# Designing a minibinder against a GIY-YIG domain-containing protein

Our target was a GIY-YIG domain-containing protein from the Bacteroidota/Chlorobiota group.

Target sequence: MFDELEKYKQKDHFFFMGEEEEIYSVCNAPRAESGVYIVYALQGGGIELVYIGSSGKVNNKGKIRHQLGGLYDEIVGLHMFAKETRKKSLGQKLKAEKIEALDVYWYVTLDSENKDIPLFVKATIMQRFYEMSGRLPRWNKEF

Starting minibinder: QKEEEAFEQAKKRIILLGLSVLLKNPGKLSPKVIKEFRKALLKFANSKAKDDEEYKKARKRLEKIVKKDFPPYEKEFEKAFKQ

Modelled complex:
Amino acid sequence: MFDELEKYKQKDHFFFMGEEEEIYSVCNAPRAESGVYIVYALQGGGIELVYIGSSGKVNNKGKIRHQLGGLYDEIVGLHMFAKETRKKSLGQKLKAEKIEALDVYWYVTLDSENKDIPLFVKATIMQRFYEMSGRLPRWNKEF
Amino acid sequence: QKEEEAFEQAKKRIILLGLSVLLKNPGKLSPKVIKEFRKALLKFANSKAKDDEEYKKARKRLEKIVKKDFPPYEKEFEKAFKQ
Repeated sequence: MFDELEKYKQKDHFFFMGEEEEIYSVCNAPRAESGVYIVYALQGGGIELVYIGSSGKVNNKGKIRHQLGGLYDEIVGLHMFAKETRKKSLGQKLKAEKIEALDVYWYVTLDSENKDIPLFVKATIMQRFYEMSGRLPRWNKEF
Repeated sequence: QKEEEAFEQAKKRIILLGLSVLLKNPGKLSPKVIKEFRKALLKFANSKAKDDEEYKKARKRLEKIVKKDFPPYEKEFEKAFKQ
């Protein structure tokens, strides 16, 4: 969907279906790496991009500031939801919205080969989504 | 890279088919059968490379469940797996 993400060598995805699974048991994102992630909701036989997120920063000395737990913690910590709603289980949230599964893609954008700031990459793909659809992903309240 | 992309797209088609079957299933099947199908589908969905033992096992399990418990959909799954 986003051709610019194809260049990243360290990338993968995983599915979460709720019920008897916890997201921490299926999330394969790295704990010590920084980059972006995209959440797709599988619902009613279709796929909707519902969230674009990132983890990691670069400071004014050029140092990479990996957030503790990296991409893994950002995803498993449910930062795609508002803090007040994180207390409910992810399975309960998906059931309430009639979402059958999530397909979560992640990309390491800061490594030995690529020095792309996660927030910049996030903003770039957010802008492309806005151009294609005229809105933000429905879980990105504002940007 | 092209091979992996094609594999992932073929796998996604199977996952979408499986989810659609769960939606259309009227409730004639027992909760146990539905639960086992969901588990098999999830394991298949999160399996990796085409030559991985986990993928091969998950695919076989899913095919077996479809053949036994979801016969009307067997043809659609066979077509999807051929991709």

Every structure and outcome here came from computational prediction, and none was confirmed by experiment.

## The binder's first two helices

The starting binder, our first working design, had no reliable placement on the target, so we could not say what its residues touched. Round 1 made three swaps: L19Q and L23F in helix 1, and N46S in helix 2. Together they were predicted to destabilize the complex. The variant had no reliable placement either, and no single swap could be blamed.

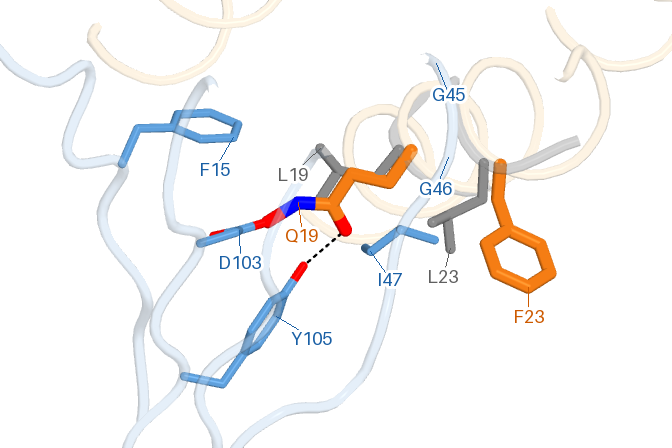
L19Q and L23F, with the old binder laid onto the new pose, old side chains in gray, new ones in orange, and target residues including F15, I47 and Y105 in blue. Here and below, any dashes link polar atoms that lie close in one sampled model; the text follows the consensus of the predictions, so the two can differ.

Round 2 went back to the start and tried E8I and L19F, two helix 1 positions with no known partners. The pair was likely detrimental to predicted binding. Both swaps added hydrophobic surface, but the pose remained uncertain.

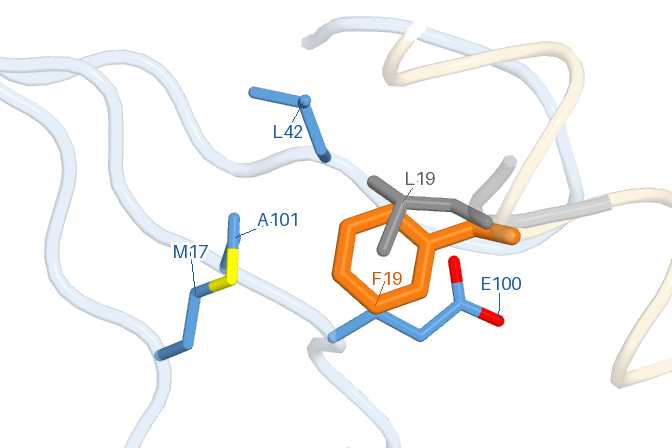
L19F with target M17, L42, E100 and A101.

Round 3 tried L23Y alone, replacing a leucine whose contacts were unknown. When it was modeled, the complex was essentially unaffected, so we kept the leucine. The tyrosine did lie against target E100, but that contact apparently offered little.

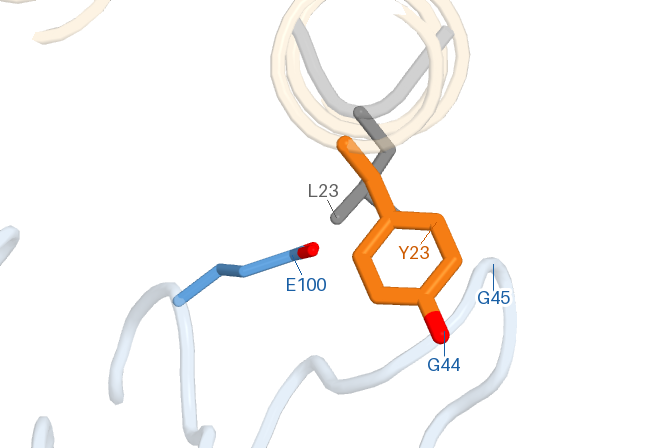
L23Y with target G44, G45 and E100.

Round 4 put a large ring into helix 2 of the still unplaced binder with A45Y. The swap destabilized the predicted complex. Bulk may have been unwelcome here, though we had no trustworthy pose in which to check.

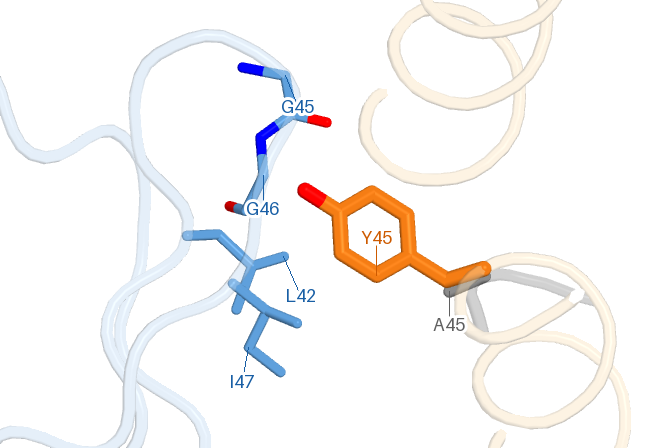
A45Y, with the old binder laid onto the new pose, beside target L42, G45, G46 and I47.

Round 5 reversed a charge with K12E and shortened a side chain with L23A, both in helix 1. Relative to the working design, this was likely neutral for predicted binding, and we kept neither swap. Contacts could not be assigned before or after.

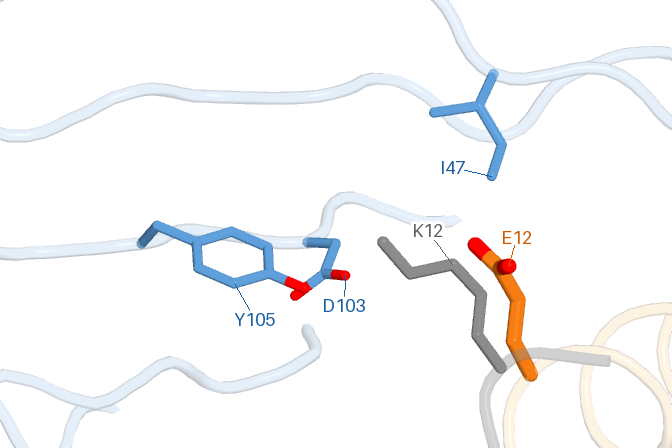
K12E with target I47, D103 and Y105.

Round 6 trimmed the same lysine with K12A. In the model, the complex was destabilized. Either the charge or the long side chain might have been useful, but the uncertain pose left that open.

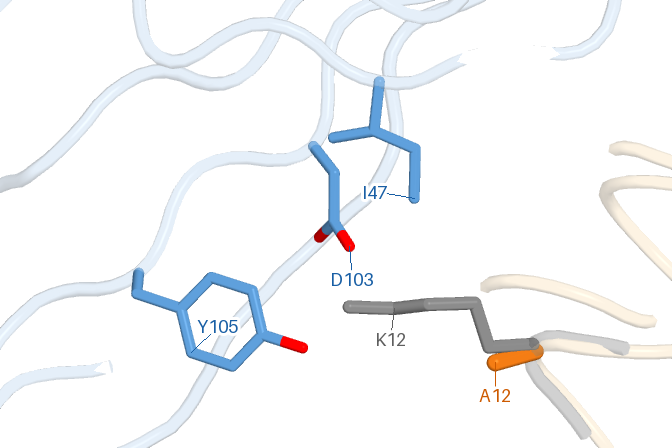
K12A with target I47, D103 and Y105.

Round 7 combined E8Y and L16N in helix 1 with N46V in helix 2, all without established partners. The combination was computed to destabilize the complex. The binder again failed to settle, leaving no structural explanation.

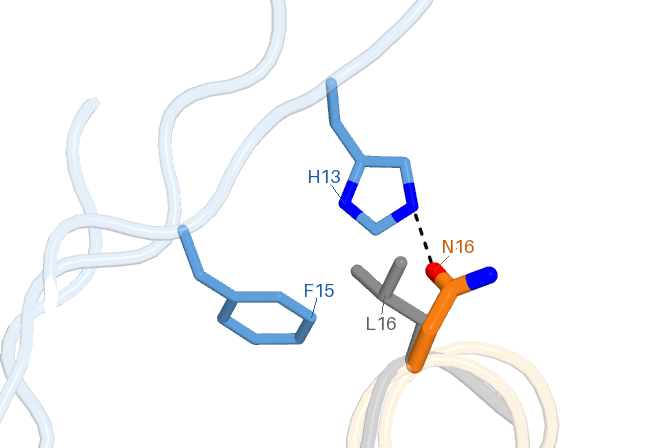
L16N, with the old binder laid onto the new pose, beside target H13 and F15.

## Binder positions 42, 45 and 23

Round 8, still on the starting sequence, gave helix 2 a positive charge with L42K. The prediction was that this would be detrimental to binding. Losing a hydrophobic side chain was a plausible cause, although there were no dependable contacts to compare.

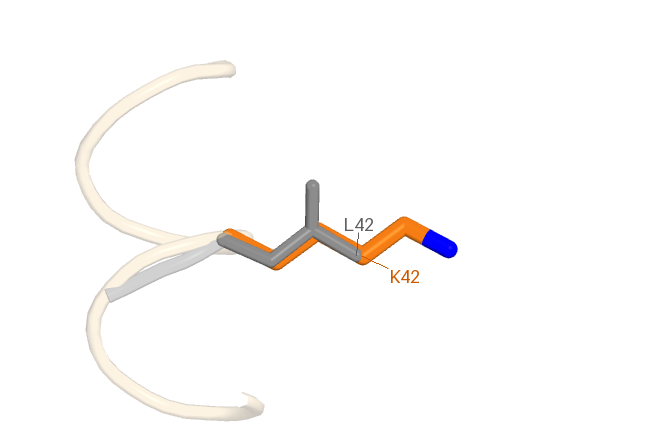
The binder's L42K swap, with no target residue close enough to be drawn.

Round 9 tried A45M, a long, flexible replacement for the helix 2 alanine. When it was modeled, the complex was destabilized. The pose stayed unresolved, but tyrosine and methionine had now both fared worse than alanine, suggesting limited room.

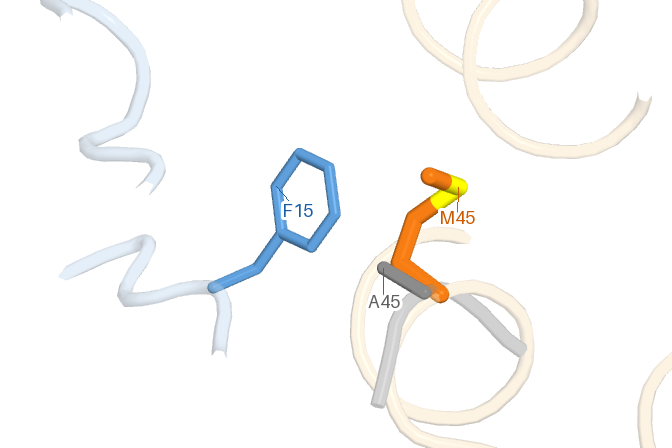
A45M with target F15.

Round 10 returned to the unplaced leucine in helix 1 with L23R. The swap greatly stabilized the predicted complex and gave us a new working design. The binder now took a defined pose, with R23 resting against target G44 and forming a salt bridge to target E100. Tyrosine had reached that glutamate without benefit, so the likely difference was arginine's positive charge at the end of a long side chain.

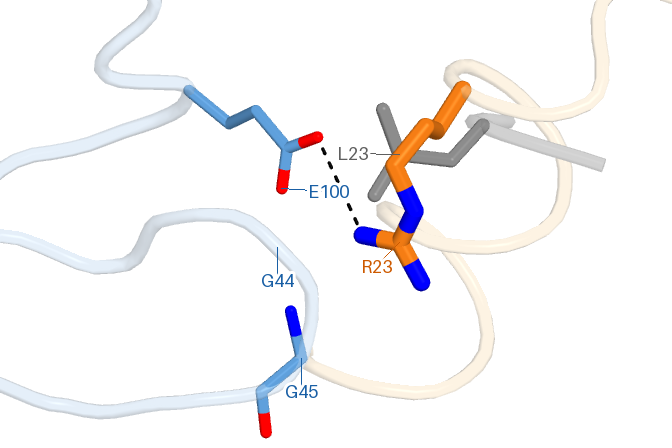
L23R with target G44, G45 and E100.

## Around target F15 and D12, and beyond

Round 11 made I15V in helix 1, where the isoleucine lay against target F15. This was likely beneficial for predicted binding, and we carried it forward. Valine kept the F15 contact, while binder R38 lost its packing against target M17. The smaller side chain may have fitted more comfortably, but the contacts did not explain the gain.

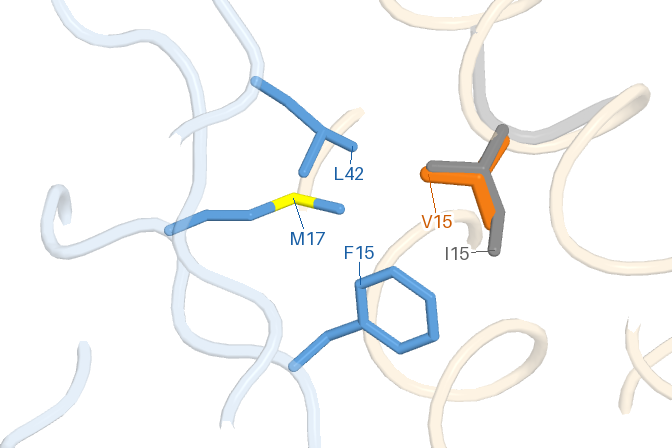
I15V with target F15, M17 and L42.

Round 12 paired V33I in helix 2 with D52M in helix 3. Neither old residue touched the target consistently. When the pair was modeled, the complex was stabilized, and both swaps joined the working design. The new residues made no lasting contact either, and binder K12 stopped packing against target I47. Any benefit was presumably indirect, perhaps through the binder's own fold, and could not be assigned to either swap.

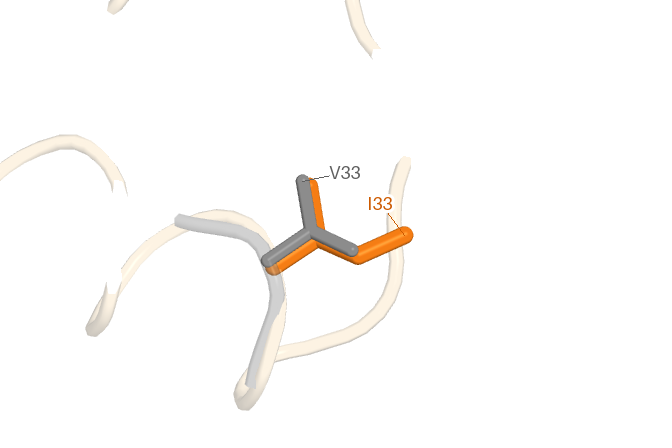
V33I, with no target residue near enough to be shown.

Round 13 tried K48I in the loop after helix 2. The lysine had formed a salt bridge with target D12 and a hydrogen bond to the backbone of target H13. The swap severely destabilized the predicted complex. Isoleucine could make neither bond and found no steady partner. Binder K12 also lost its salt bridge to target D103, and binder E8 came near the like charge of target D12. The loop lysine seemed to be an important polar anchor.

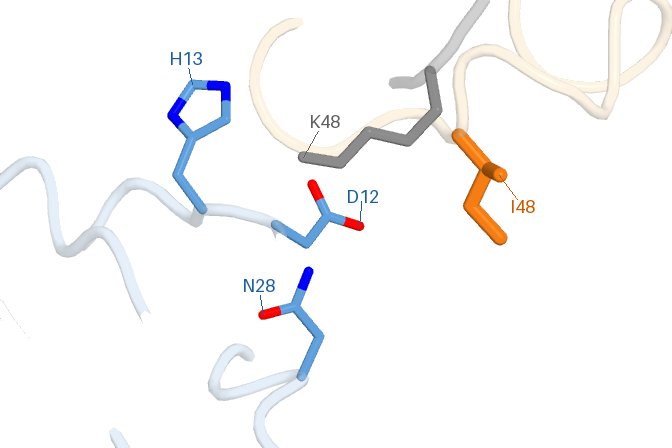
K48I with target D12, H13 and N28.

Round 14 made A45E, at an alanine we could now see sitting against target F15. This was predicted to be highly detrimental to binding, and the binder no longer had a reliable pose. Pushing a charge against an aromatic ring was probably costly. Since all three larger replacements had lost to alanine, size was the likely common problem.

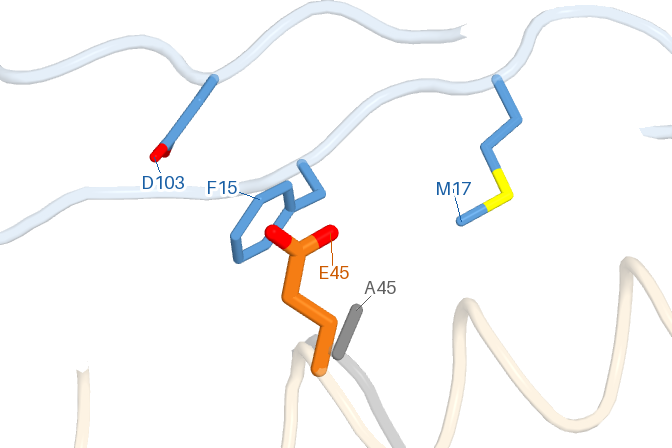
A45E, with the variant laid onto the earlier design's pose, beside target F15, M17 and D103.

Round 15 combined K12L in helix 1, K50Y in the loop and E76K in helix 4. Binder K12 had made a salt bridge with target D103 and a hydrogen bond to target Y105, while the other two had no regular partners. The modeled complex was stabilized, and we kept all three swaps.

Binder L12 now nestled against target F15 and I47, Y50 hydrogen-bonded to target D12, and K76 made no consistent contact. Leucine may have replaced the polar bonds with hydrophobic packing that alanine had been too short to supply. The new tyrosine bond could equally have contributed, and no variant separated the effects.

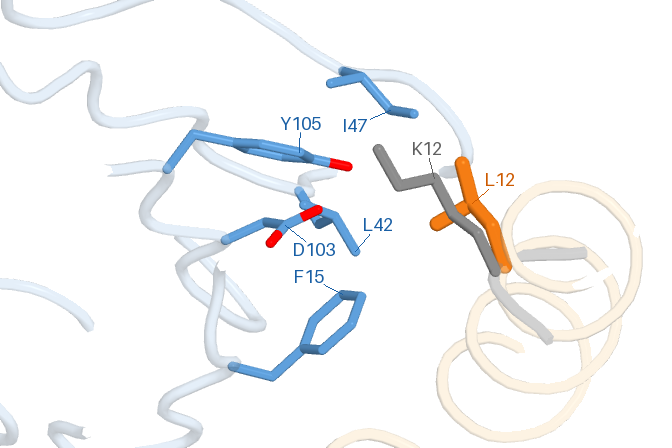
K12L with target F15, L42, I47, D103 and Y105.

## Helix 1, the loop and helix 3

Round 16 made three conservative swaps: L19M, R23K and K48R. Binder L19 had touched target M17, L42 and E100, R23 had engaged target G44 and E100, and K48 had bonded to target D12 and H13. Together the swaps strongly destabilized the predicted complex.

Binder M19 kept target M17 and E100 but exchanged L42 for A101. K23 only grazed its partners and lacked the salt bridge. R48 preserved both bonds and added packing against target H13, while binder N46 lost contact with target F14. The missing salt bridge was a natural suspect, hinting that positive charge alone was insufficient at position 23, but R23K was never tested by itself.

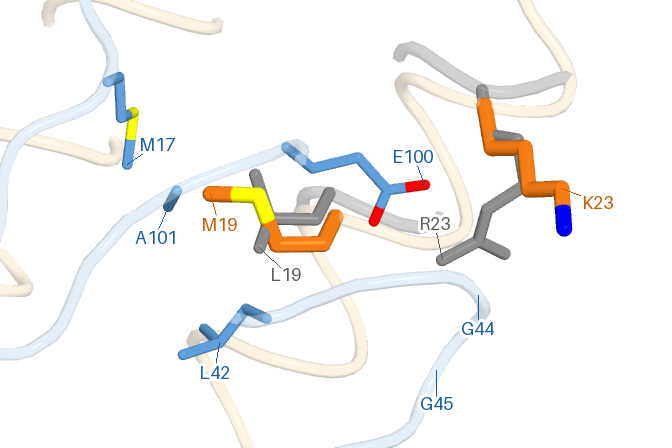
L19M and R23K with target M17, L42, G44, G45, E100 and A101.

Round 17 tried E8Y and K48H. Binder E8 had packed against and hydrogen-bonded to target H13, and K48 had held target D12 and the H13 backbone. Relative to the working design, the pair was likely detrimental to predicted binding.

Both new rings leaned on target H13, and binder K11 gained a hydrogen bond to it. However, H48 offered target D12 only a hydrogen bond in place of the salt bridge, both earlier hydrogen bonds to H13 were gone, and binder Y50 let go of D12. Ring packing apparently did not compensate for the disrupted polar network.

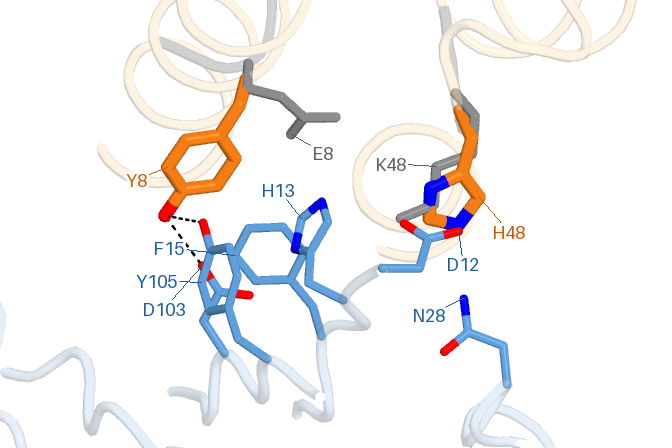
K48H and E8Y with target residues including D12, H13 and F15.

Round 18 made L16M in helix 1, where the leucine touched target L42. When it was modeled, the complex was about as stable as before, so leucine stayed. Methionine kept that contact and also reached target G45, G46 and I47. The cost of ordering a more flexible side chain may have offset the wider packing.

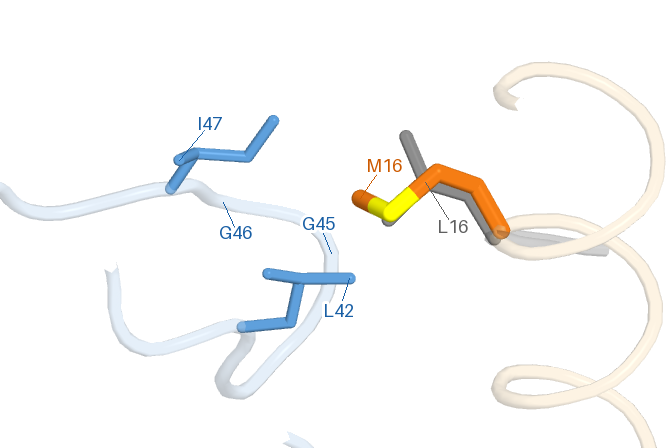
L16M with target L42, G45, G46 and I47.

Round 19 tried D69Y in helix 3, at an aspartate with no persistent target contact. The swap left the predicted complex essentially unchanged and was not kept. Tyrosine found no partner either, probably because the position lay outside the interface.

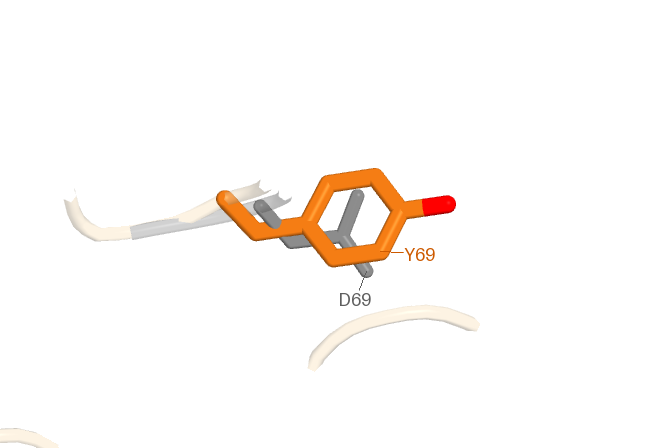
D69Y, with no target residue close enough to appear.

## The whole interface

The best design was the one from round 15, carrying K12L, I15V, L23R, V33I, K50Y, D52M and E76K. Its predicted binding was far better than that of the start, and its interface was modeled with confidence.

Final sequence: QKEEEAFEQAKLRIVLLGLSVLRKNPGKLSPKIIKEFRKALLKFANSKAYDMEEYKKARKRLEKIVKKDFPPYEKKFEKAFKQ

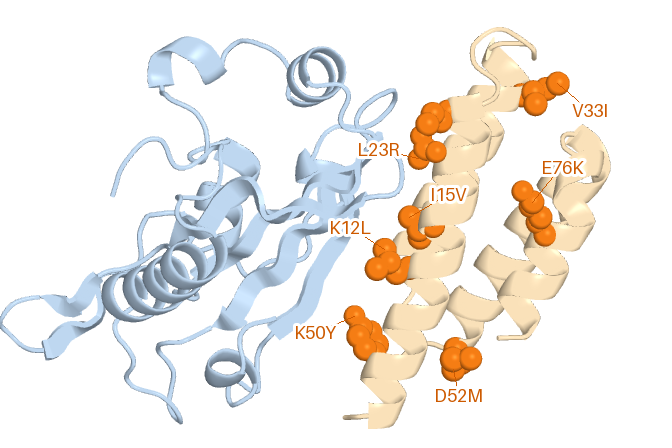
The whole final complex, with the target in pale blue, the binder in pale orange and side chains that differ from the start as orange spheres.

So what did this target want? The predictions favored a hydrophobic center flanked by positive anchors. In the center, binder L12, V15, L16 and L19 from helix 1, with L41, L42 and A45 from helix 2, covered the target patch formed by F15, M17, L42 and I47. Valine was preferred to isoleucine at position 15, leucine and methionine served about equally at 16, and alanine beat everything tried at 45.

One anchor was an arginine at binder position 23, paired with target E100. The other was a lysine at 48, holding target D12 and the H13 backbone, with binder Y50 also bonding to D12. Around them, binder E8 met target H13, N46 bonded to the backbone of target F15, and K35 and R38 reached target E20 and E19, although their separate contributions were not tested.

The predictions argued against bulk or charge at binder position 45, a hydrophobic replacement at 48, and combinations that broke either anchoring salt bridge, however conservative they looked. More tentatively, they also disfavored polar side chains at binder positions 16, 19 and 42. Above all, they favored keeping R23 and K48, with closely fitting nonpolar side chains between them.